# Reshaping a three-helix minibinder against bacterial dihydrofolate reductase

The target is a bacterial dihydrofolate reductase, the enzyme that makes tetrahydrofolate. The binder is a 76-residue helical minibinder.

Target sequence: MIISAIVAKSLNNVIGKNNQLPWHLPADLRHFKALTLNHHILMGRKTFESIGKPLPQRVCIVLSRGADALKEQVESLVWVSALEMGIAYAKEQGEKELFIIGGAEIYRLAMPLLHRLYVTEVHTYLEGDAFFPEIDKKIWIEKSRKSHIKDEKNPFDYDFIVYEKSLE

Starting binder sequence: DIMVMRRLKEMVDDIKEALRKGYDDIQVFSLMDSLIQHIKANPSVTEEIREEVRQDIRATMIATGYERFKYMLDDI

A model of the two together, with the target as the first chain:
């Protein structure tokens, strides 16, 4: 099973401020859906609370500590108390690619276990309180980059980047 | 057919709830895009029904102030 992160970040690694994205980028929302559709997605409790309920045509795995594992267990929503339990669950379900979707704490916990990064790099510098870990270019090899210029609906230039971890 | 229209109603109701509750853009986009794909896949959804759907969602967007996906109504 491939373990991937998917993230949209500024040039200075900002992924949020006050539990909100500091931009509206419809092209990235479409990109996120295209990559994650029909997959397991793993997130922290705060990220799940912001999306409100399971995303259509995905299985949501929510990392939450303690008695929160007694929350509603439905086909599309699974609660786990540890990152490794969420990974094991997805693997047991026959998942081919698990997506880590945030927030900042979950990205930090998952980083040693990731095989692939899907990064949307938004061409701006922003102040924020949530960050994606710095990507060590000695470990992470850029496999593709698709550059886009701003338009009427997407107010920033952005790149869709794929990194893969060196197997050495 | 009956199943197509039942699913359409469920999708519209889900969108309206997400708008009323102020769910994240990822959720609202996902629901809107799923509705658009359902309509495209089902020619039995007539233009009259599509216009009713547009008006219902538009009215909910206005009432909630959650209007950033209003441009997606053009794809319905």
């Amino acid at each position: 099973m491939i373990i991937s992160a998917i993230v949209a970040k500024s040039l200075n690694n900002v992924i949020g401020k006050n539990n909100q994205l500091p931009w509206h980028l419809p092209a990235d929302l479409r990109h996120f859906k295209a990559l994650t559709l029909n997959h397991h997605i793993l997130m922290g409790r705060k990220t799940f609370e912001s999306i409100g309920k399971p995303l259509p045509q995905r299985v949501c795995i929510v990392l939450s500590r303690g008695a929160d594992a007694l929350k509603e267990q439905v086909e599309s929503l699974v609660w786990v108390s540890a990152l490794e339990m969420g990974i094991a669950y997805a693997k047991e379900q026959g998942e081919k690619e698990l997506f880590i979707i945030g927030g900042a704490e979950i990205y930090r916990l998952a980083m040693p276990l990731l095989h692939r990064l899907y990064v949307t790099e938004v061409h701006t510098y922003l102040e924020g309180d949530a960050f994606f870990p710095e990507i060590d270019k000695k470990i992470w090899i850029e496999k593709s980059r698709k550059s886009h210029i701003k338009d009427e609906k997407n107010p920033f230039d952005y790149d869709f980047i794929v990194y893969e971890k060196s197997l050495e | 057919d009956i199943m197509v229209m039942r699913r359409l109603k469920e999708m519209v109701d889900d969108i309206k709830e997400a708008l009323r509750k102020g769910y994240d853009d990822i959720q609202v986009f996902s629901l809107m895009d799923s509705l658009i794909q359902h309509i495209k896949a089902n020619p039995s959804v007539t233009e009259e029904i599509r216009e009713e759907v547009r008006q219902d969602i538009r009215a909910t967007m206005i009432a909630t102030g959650y209007e950033r996906f209003k441009y997606m109504l053009d794809d319905i």

The modelled site is a helix and its flanking loops. It offers the binder two kinds of surface. One is greasy: Pro26, Leu29, Phe32, Ile51, Leu55 and Pro56 of the target. The other is basic: the target's Arg30, Lys33, Lys53, Arg58 and Lys153. The binder meets it mainly with its second helix, the loop just before that helix, and a few residues near its C-terminal end.

All structures and outcomes here are computed, not measured: each reported effect rests on how a structure prediction model judges the interface. Whether any of these designs binds in reality is unknown.

## D25V

Asp25 sits near the start of the binder's second helix. Changing it to valine is predicted to be harmless, with no clear gain, so the aspartate stays. In the starting design, Asp25 hydrogen-bonds to the target's His24 and lies against its Leu29. Val25 loses the hydrogen bond but keeps the leucine contact. A plausible reading is that a small nonpolar side chain suits Leu29 well enough to offset the lost polar contact.

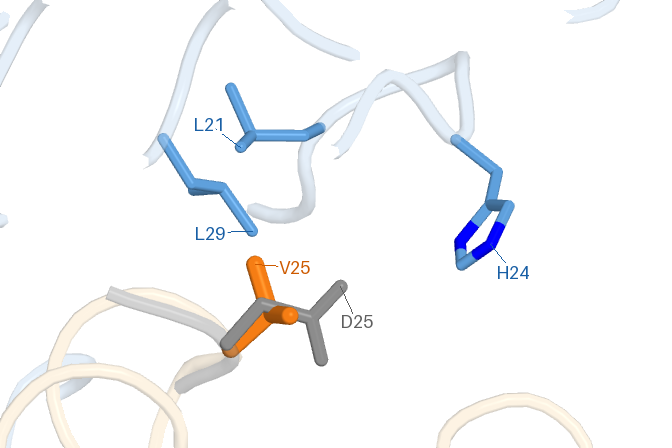
Close-up of D25V, with the old side chain in gray, the new one in orange and the target's Leu21, His24 and Leu29 in blue. These views use one predicted model apiece and draw its polar contacts as dashes; the text counts only contacts that most of the models share.

## S30D

Residue 30 lies in the middle of the second helix, facing the target's basic patch. With aspartate in place of serine, the modelled interface improves greatly, and S30D is carried forward. Ser30 touches the target's Pro56 and hydrogen-bonds to its Arg58. Asp30 instead forms a salt bridge with Arg58 and packs against the target's Lys33, while its backbone hydrogen-bonds to that same lysine. The likely reason is charge: a negative side chain suits a spot between two positive ones.

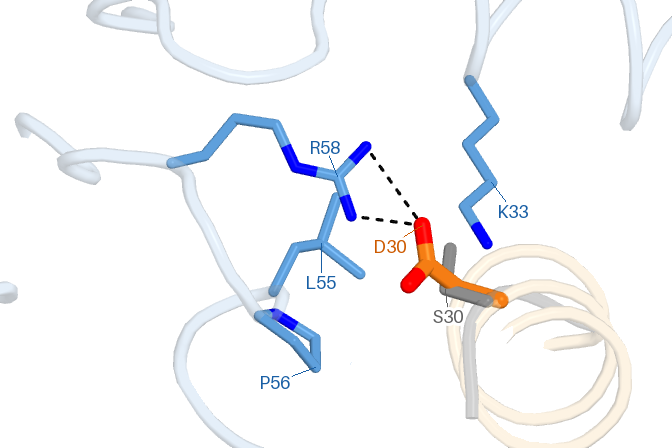
Close-up of S30D with the target's Lys33, Leu55, Pro56 and Arg58.

## Y23W

Residue 23 is in the loop leading into the second helix. The tryptophan mutant is a better predicted binder than the best design so far, and the change is kept alongside S30D. Tyr23 already rests on the target's Ile51, Gly52 and Lys53, and Trp23 touches the same three residues. The list of contacts therefore does not explain the gain by itself. The larger aromatic surface of tryptophan may simply cover this patch more fully.

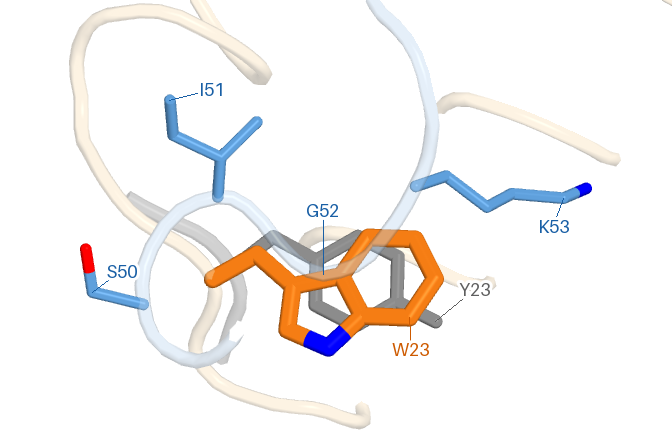
Close-up of Y23W with the target's Ser50, Ile51, Gly52 and Lys53.

## Q27K

Gln27, on the second helix, becomes lysine. The predicted effect is neither positive nor negative to any clear degree, and glutamine stays. Gln27 packs on the target's Ile51 and Leu55, and its side chain hydrogen-bonds to the backbone of Ile51 and Lys53. Lys27 keeps the packing and hydrogen-bonds to the backbone of Lys53 and Pro54 instead. Elsewhere, the binder's Asp14 loses its salt bridge with the target's Lys53. Both side chains are long and polar, which probably lets one stand in for the other.

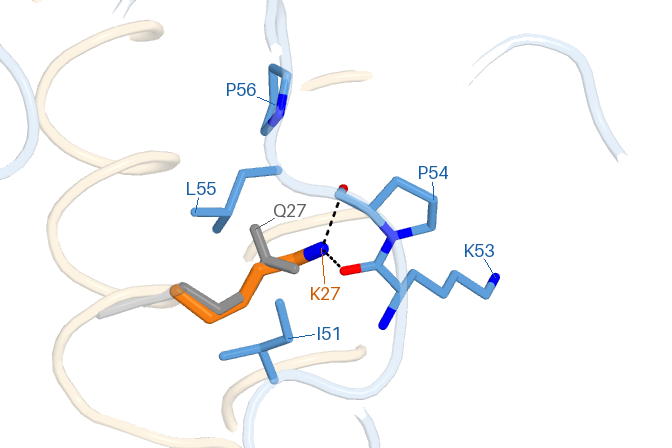
Close-up of Q27K with the target's Ile51, Lys53, Pro54, Leu55 and Pro56.

## D24S

Asp24 sits at the end of the same loop, beside Trp23. Its change to serine is computed to be about neutral, so aspartate remains in the best design so far. The hydrogen bond here runs from backbone to backbone, between residue 24 and the target's Ser50, and it survives the change. So does the packing on Ser50; only the contact with the target's Ile51 goes. Since the main polar contact does not depend on the side chain, tolerance at this position is unsurprising.

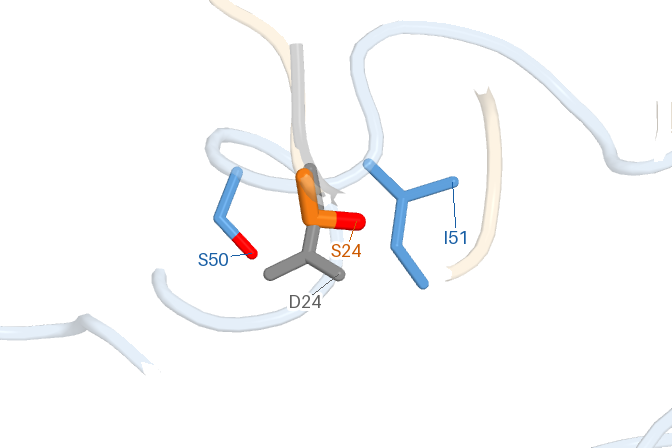
Close-up of D24S with the target's Ser50 and Ile51.

## F29V

Phe29 is on the second helix, over the target's own helix. Valine here is predicted to be very harmful, and the phenylalanine is retained. Phe29 lies across the target's Leu29 and Arg30, whereas Val29 reaches only Leu29. The binder's Asp25 also loses its contact with that leucine. New contacts appear elsewhere, including a salt bridge between the binder's Asp75 and the target's Arg30, but they do not make up the deficit. Valine is probably too small to cover this surface.

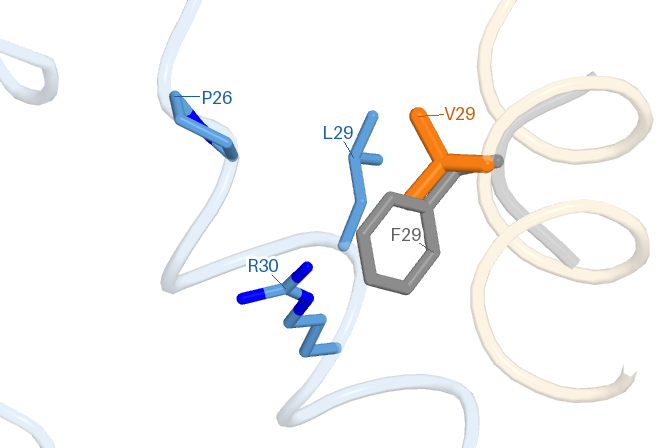
Close-up of F29V with the target's Pro26, Leu29 and Arg30.

## D30S, L31Y, S34Q and F69R

Three of these changes fall on the second helix, and the fourth is in a loop near the C-terminal end. Together they make a far poorer predicted binder, and none is adopted. In the best design so far, Asp30 engages the target's Lys33 and Arg58, Leu31 packs on its Pro56, Ser34 hydrogen-bonds to Lys33, and Phe69 rests on His24 and Leu29. For the mutant, the model settles on no reliable placement, so there are no new contacts to compare. D30S does remove a charge that helped earlier, but the blame cannot be divided among the four.

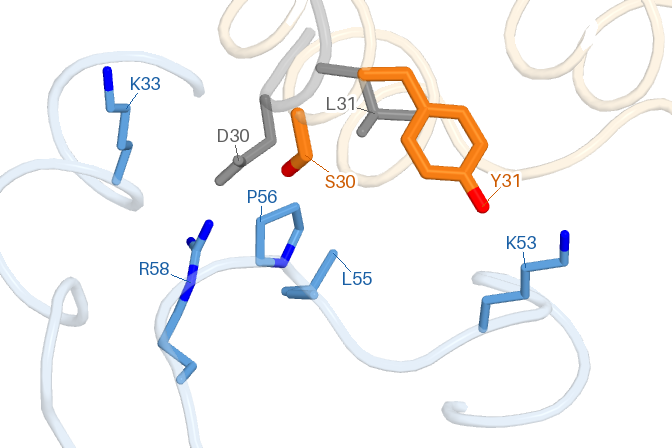
Close-up of D30S and L31Y with the target's Lys33, Lys53, Leu55, Pro56 and Arg58.

## F29Y

Here Phe29 becomes tyrosine, which adds a hydroxyl group and keeps the ring. The change is computed to be harmless but no improvement, so phenylalanine stays. Tyr29 packs on the target's Leu29 and Arg30 just as Phe29 does. In the same model, the binder's Asp25 gains a hydrogen bond to His24 and its Asp30 a salt bridge with Lys33, both on the target, without a clear benefit. Keeping the aromatic ring is probably what makes this swap tolerable.

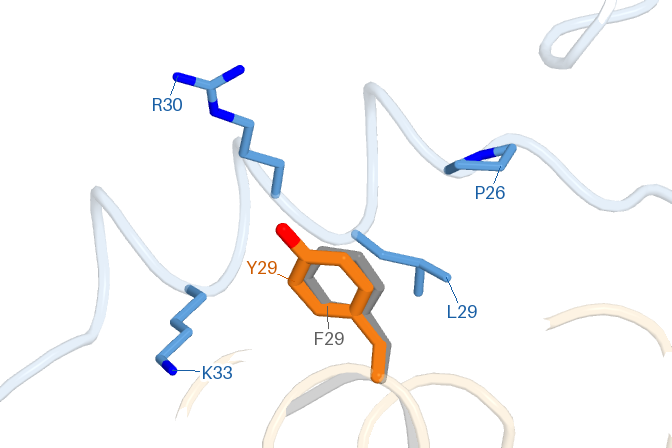
Close-up of F29Y with the target's Pro26, Leu29, Arg30 and Lys33.

## W23H

Trp23 is replaced by histidine in the loop before the second helix. The modelled interface deteriorates severely, and tryptophan is kept. His23 still touches the target's Gly52 and Lys53 but no longer its Ile51. The binder's Glu17 also loses its salt bridge with Lys53, and Gln27 its hydrogen bond to the backbone of Ile51. Histidine is smaller and more polar than tryptophan, which probably suits this partly greasy patch poorly.

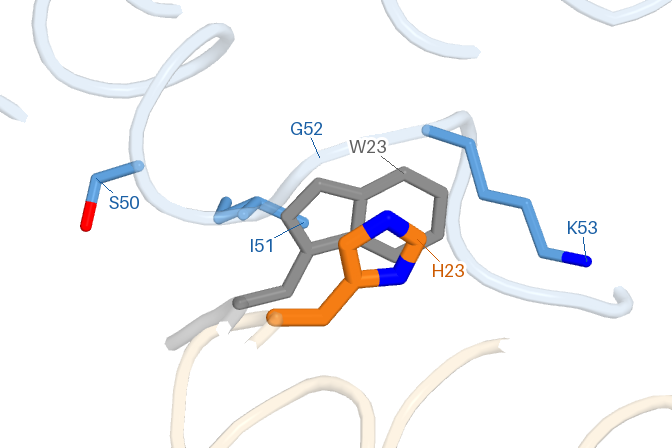
Close-up of W23H with the target's Ser50, Ile51, Gly52 and Lys53.

## E17D

Glu17 sits on the binder's first helix. Shortening it to aspartate is predicted to be harmful, though less drastically than W23H, and glutamate stays. Glu17 forms a salt bridge with the target's Lys53; Asp17 makes no lasting contact with the target at all. The charge is the same, so the shorter side chain most likely fails to reach. A new salt bridge between the binder's Asp30 and the target's Lys33 does not compensate.

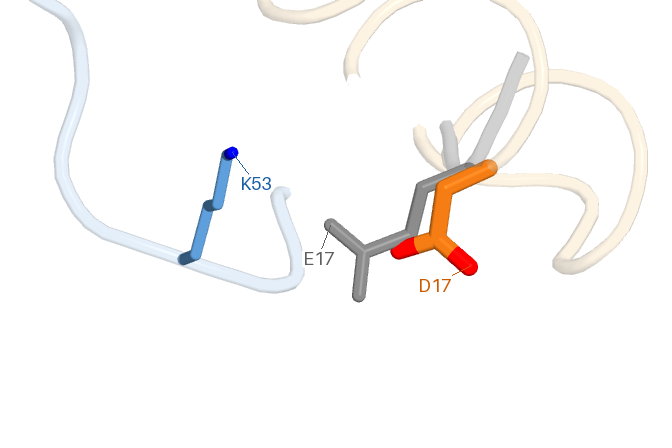
Close-up of E17D with the target's Lys53.

## D25L, Q27V, F29I and Y71K

This mutant alters three second-helix positions together with Tyr71, on the last helix. The predicted effect is strongly negative, and all four changes are dropped. Before them, Asp25 packs on the target's Leu29, Gln27 holds Ile51, Lys53 and Leu55, Phe29 covers Leu29 and Arg30, and Tyr71 rests on Pro26 and Lys153. Afterward, no trustworthy placement emerges. F29I removes an aromatic ring and Y71K puts a positive charge where the target has Lys153, but the model does not separate their effects.

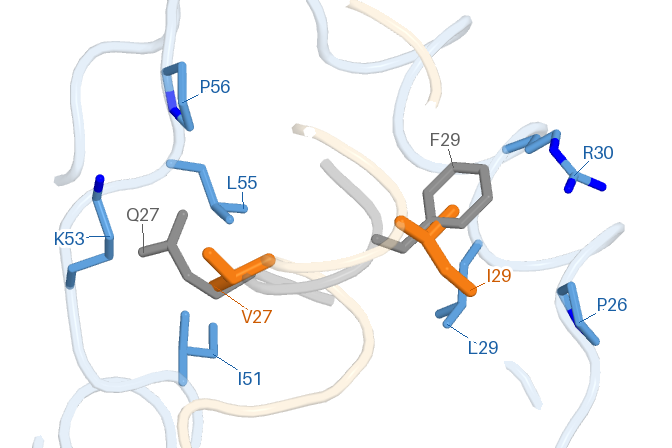
Close-up of Q27V and F29I with the target's Pro26, Leu29, Arg30, Ile51, Lys53, Leu55 and Pro56.

## W23Y, Q27M, D30S and V45I

Two of these changes, W23Y and D30S, restore residues of the starting design; Q27M and V45I are new. The combination is computed to be highly unfavorable and is not carried forward. Tyr23 keeps the target's Gly52 and Lys53 but loses Ile51. Met27 gives up hydrogen bonds to the target's backbone yet packs on Ile51, Lys53, Leu55 and Pro56. Ser30 keeps only a hydrogen bond to Arg58, and residue 45 touches nothing on the target before or after. Losing the charge at position 30 is a likely contributor, but the shares remain unknown.

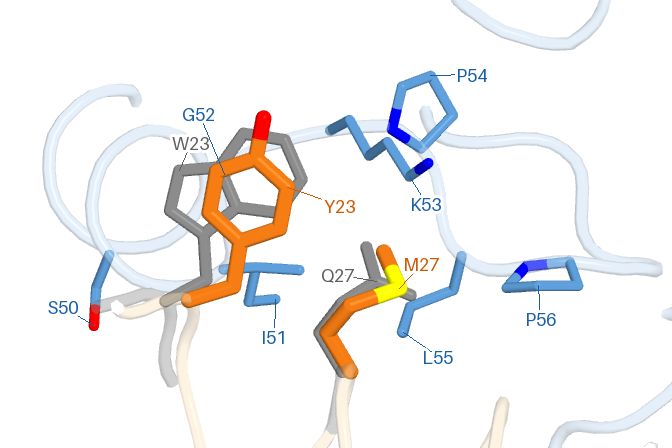
Close-up of Q27M and W23Y with the target's Ser50, Ile51, Gly52, Lys53, Pro54, Leu55 and Pro56.

## Q27F

With phenylalanine at position 27, the mutant is a much poorer predicted binder, and glutamine remains. Phe27 packs on the target's Ile51, Lys53 and Leu55, so it has no shortage of greasy contact. It does lose the side-chain hydrogen bonds to the backbone of Ile51 and Lys53. Nearby, the binder's Asp14 loses its salt bridge with Lys53, and Asp25 its contact with Leu29. A bulky, rigid ring may fit badly here, though the contacts alone do not prove it.

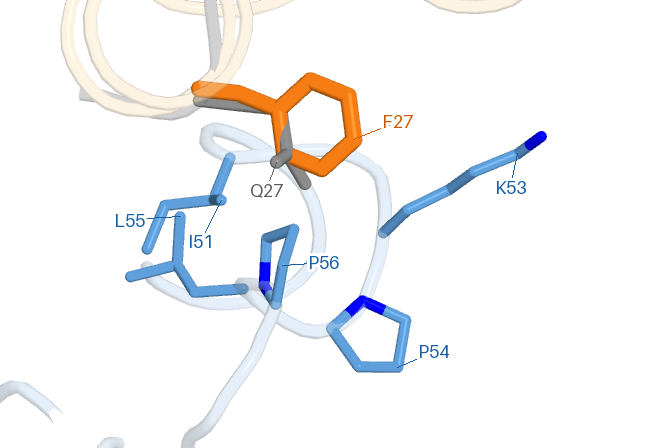
Close-up of Q27F with the target's Ile51, Lys53, Pro54, Leu55 and Pro56.

## D24S, Q27K, S34N and I49V

D24S and Q27K return, now joined by S34N on the second helix and I49V on the third. This mutant is a better predicted binder, and all four changes are carried forward. Ser24 keeps its backbone pairing with the target's Ser50, and Lys27 hydrogen-bonds to the backbone of Lys53 and Pro54. Asn34 preserves Ser34's hydrogen bond to Lys33, while residue 49 makes no lasting contact either way. The binder's Asp30 also gains packing on the target's Leu55. D24S and Q27K were each about neutral alone, so the gain belongs to the set; its source is unclear.

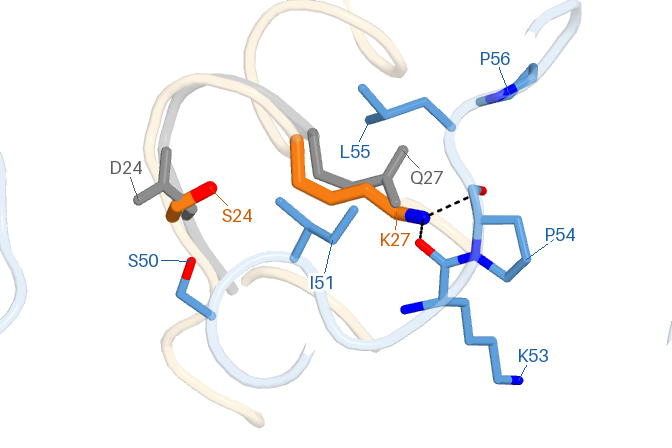
Close-up of Q27K and D24S with the target's Ser50, Ile51, Lys53, Pro54, Leu55 and Pro56.

## F29L

Phe29 is changed to leucine. This is predicted to be harmful, and phenylalanine holds its place. Curiously, Leu29 of the binder touches the target's Pro26 as well as Leu29 and Arg30, one residue more than before. The binder's Asp25 and Asp30 lose contacts with Leu29 and Leu55 of the target, respectively. Contact number is thus a poor guide here; the missing aromatic ring is the likelier explanation, since tyrosine is tolerated at this position.

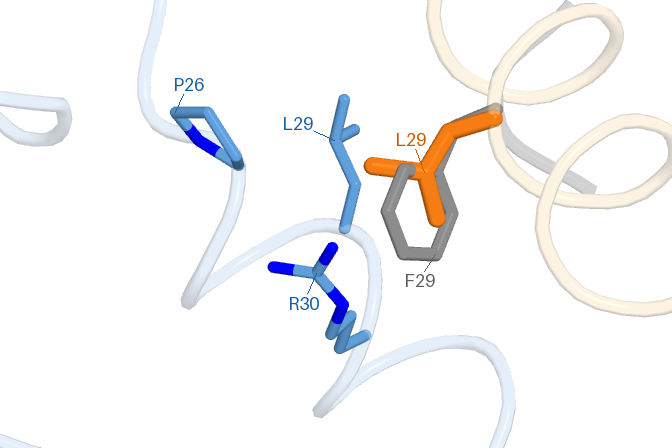
Close-up of F29L with the target's Pro26, Leu29 and Arg30.

## K27M

Lys27, now part of the best design so far, becomes methionine. The modelled interface neither improves nor deteriorates noticeably, so lysine stays. Met27 loses the hydrogen bonds to the backbone of the target's Lys53 and Pro54, but it packs on Ile51 and Leu55 as before and adds Lys53. The binder's Asp14 regains its salt bridge with that lysine. A long, flexible nonpolar chain seems able to replace a long charged one over this mixed surface.

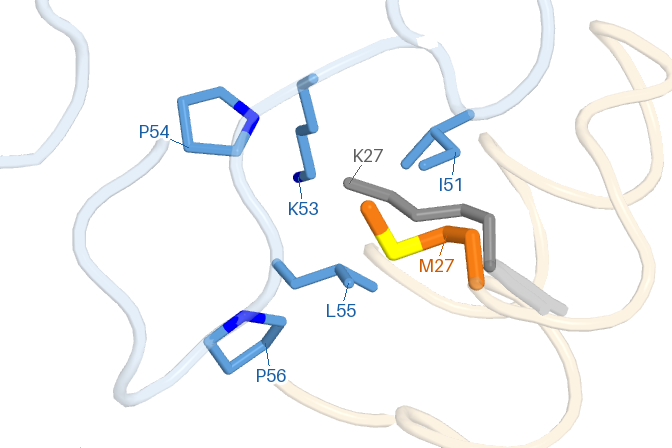
Close-up of K27M with the target's Ile51, Lys53, Pro54, Leu55 and Pro56.

## N34R

Asn34 sits toward the end of the second helix. Arginine in its place makes a poorer predicted binder, and the asparagine is kept. Asn34 hydrogen-bonds to the target's Lys33; Arg34 gives that up and lies against Pro56 instead. Adding a positive charge close to a basic patch is probably unfavorable.

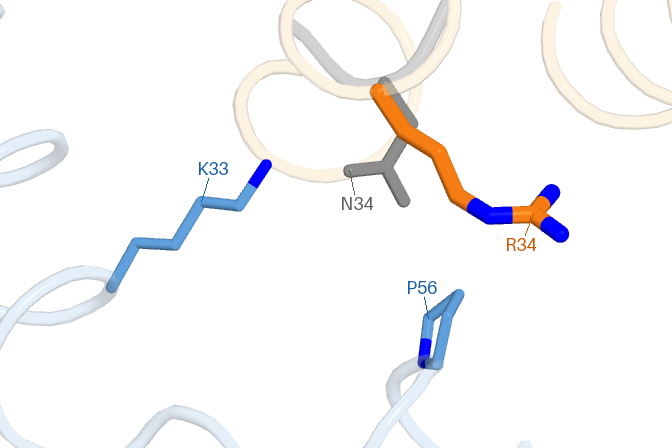
Close-up of N34R with the target's Lys33 and Pro56.

## The final design

The best design overall is the one carrying Y23W, D24S, Q27K, S30D, S34N and I49V. It is a far better predicted binder than the starting design, and its interface is modelled with confidence.

Final binder sequence: DIMVMRRLKEMVDDIKEALRKGWSDIKVFDLMDNLIQHIKANPSVTEEVREEVRQDIRATMIATGYERFKYMLDDI

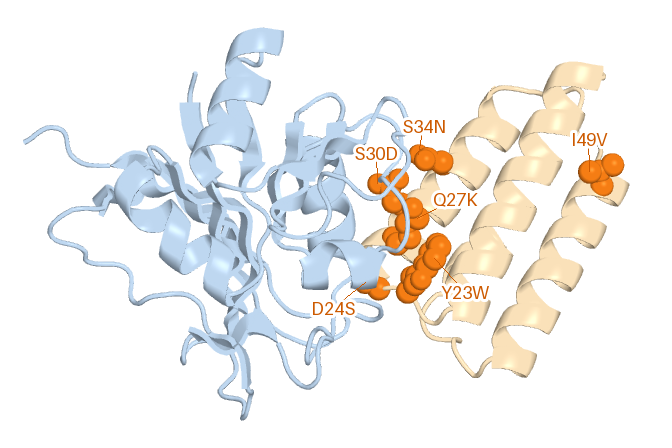
The whole final complex, with the target in pale blue, the binder in pale orange and the side chains that differ from the start as orange spheres.

## What this target wants from a binder

The predictions favor a binder that answers both halves of the site. Against the basic half, position 30 is best filled by a negative side chain: aspartate there, facing the target's Lys33 and Arg58, gives the largest gain from a single change. Position 17 favors glutamate, which reaches the target's Lys53 where aspartate does not. At position 34, a small polar residue that hydrogen-bonds to Lys33 is preferred to arginine.

Against the greasy half, position 23 favors a large aromatic. Tryptophan beats tyrosine, and histidine does badly. Position 29 needs an aromatic ring over the target's Leu29 and Arg30: phenylalanine and tyrosine are about equal, leucine is worse and valine much worse.

Position 27 accepts long, flexible side chains, whether glutamine, lysine or methionine, but not phenylalanine. Position 24 tolerates aspartate or serine because its key hydrogen bond comes from the backbone. Position 25 accepted valine in the starting design, though that was not retested later.

What to avoid, then, is trimming the aromatics at 23 and 29, losing the negative charge at 30, or adding positive charge beside the target's lysines and arginines. Leu31, Phe69 and Tyr71 also touch the target, but they were changed only in groups that failed, so their individual weight remains open. The same caution applies to S34N and I49V, whose separate contributions to the final gain are unknown.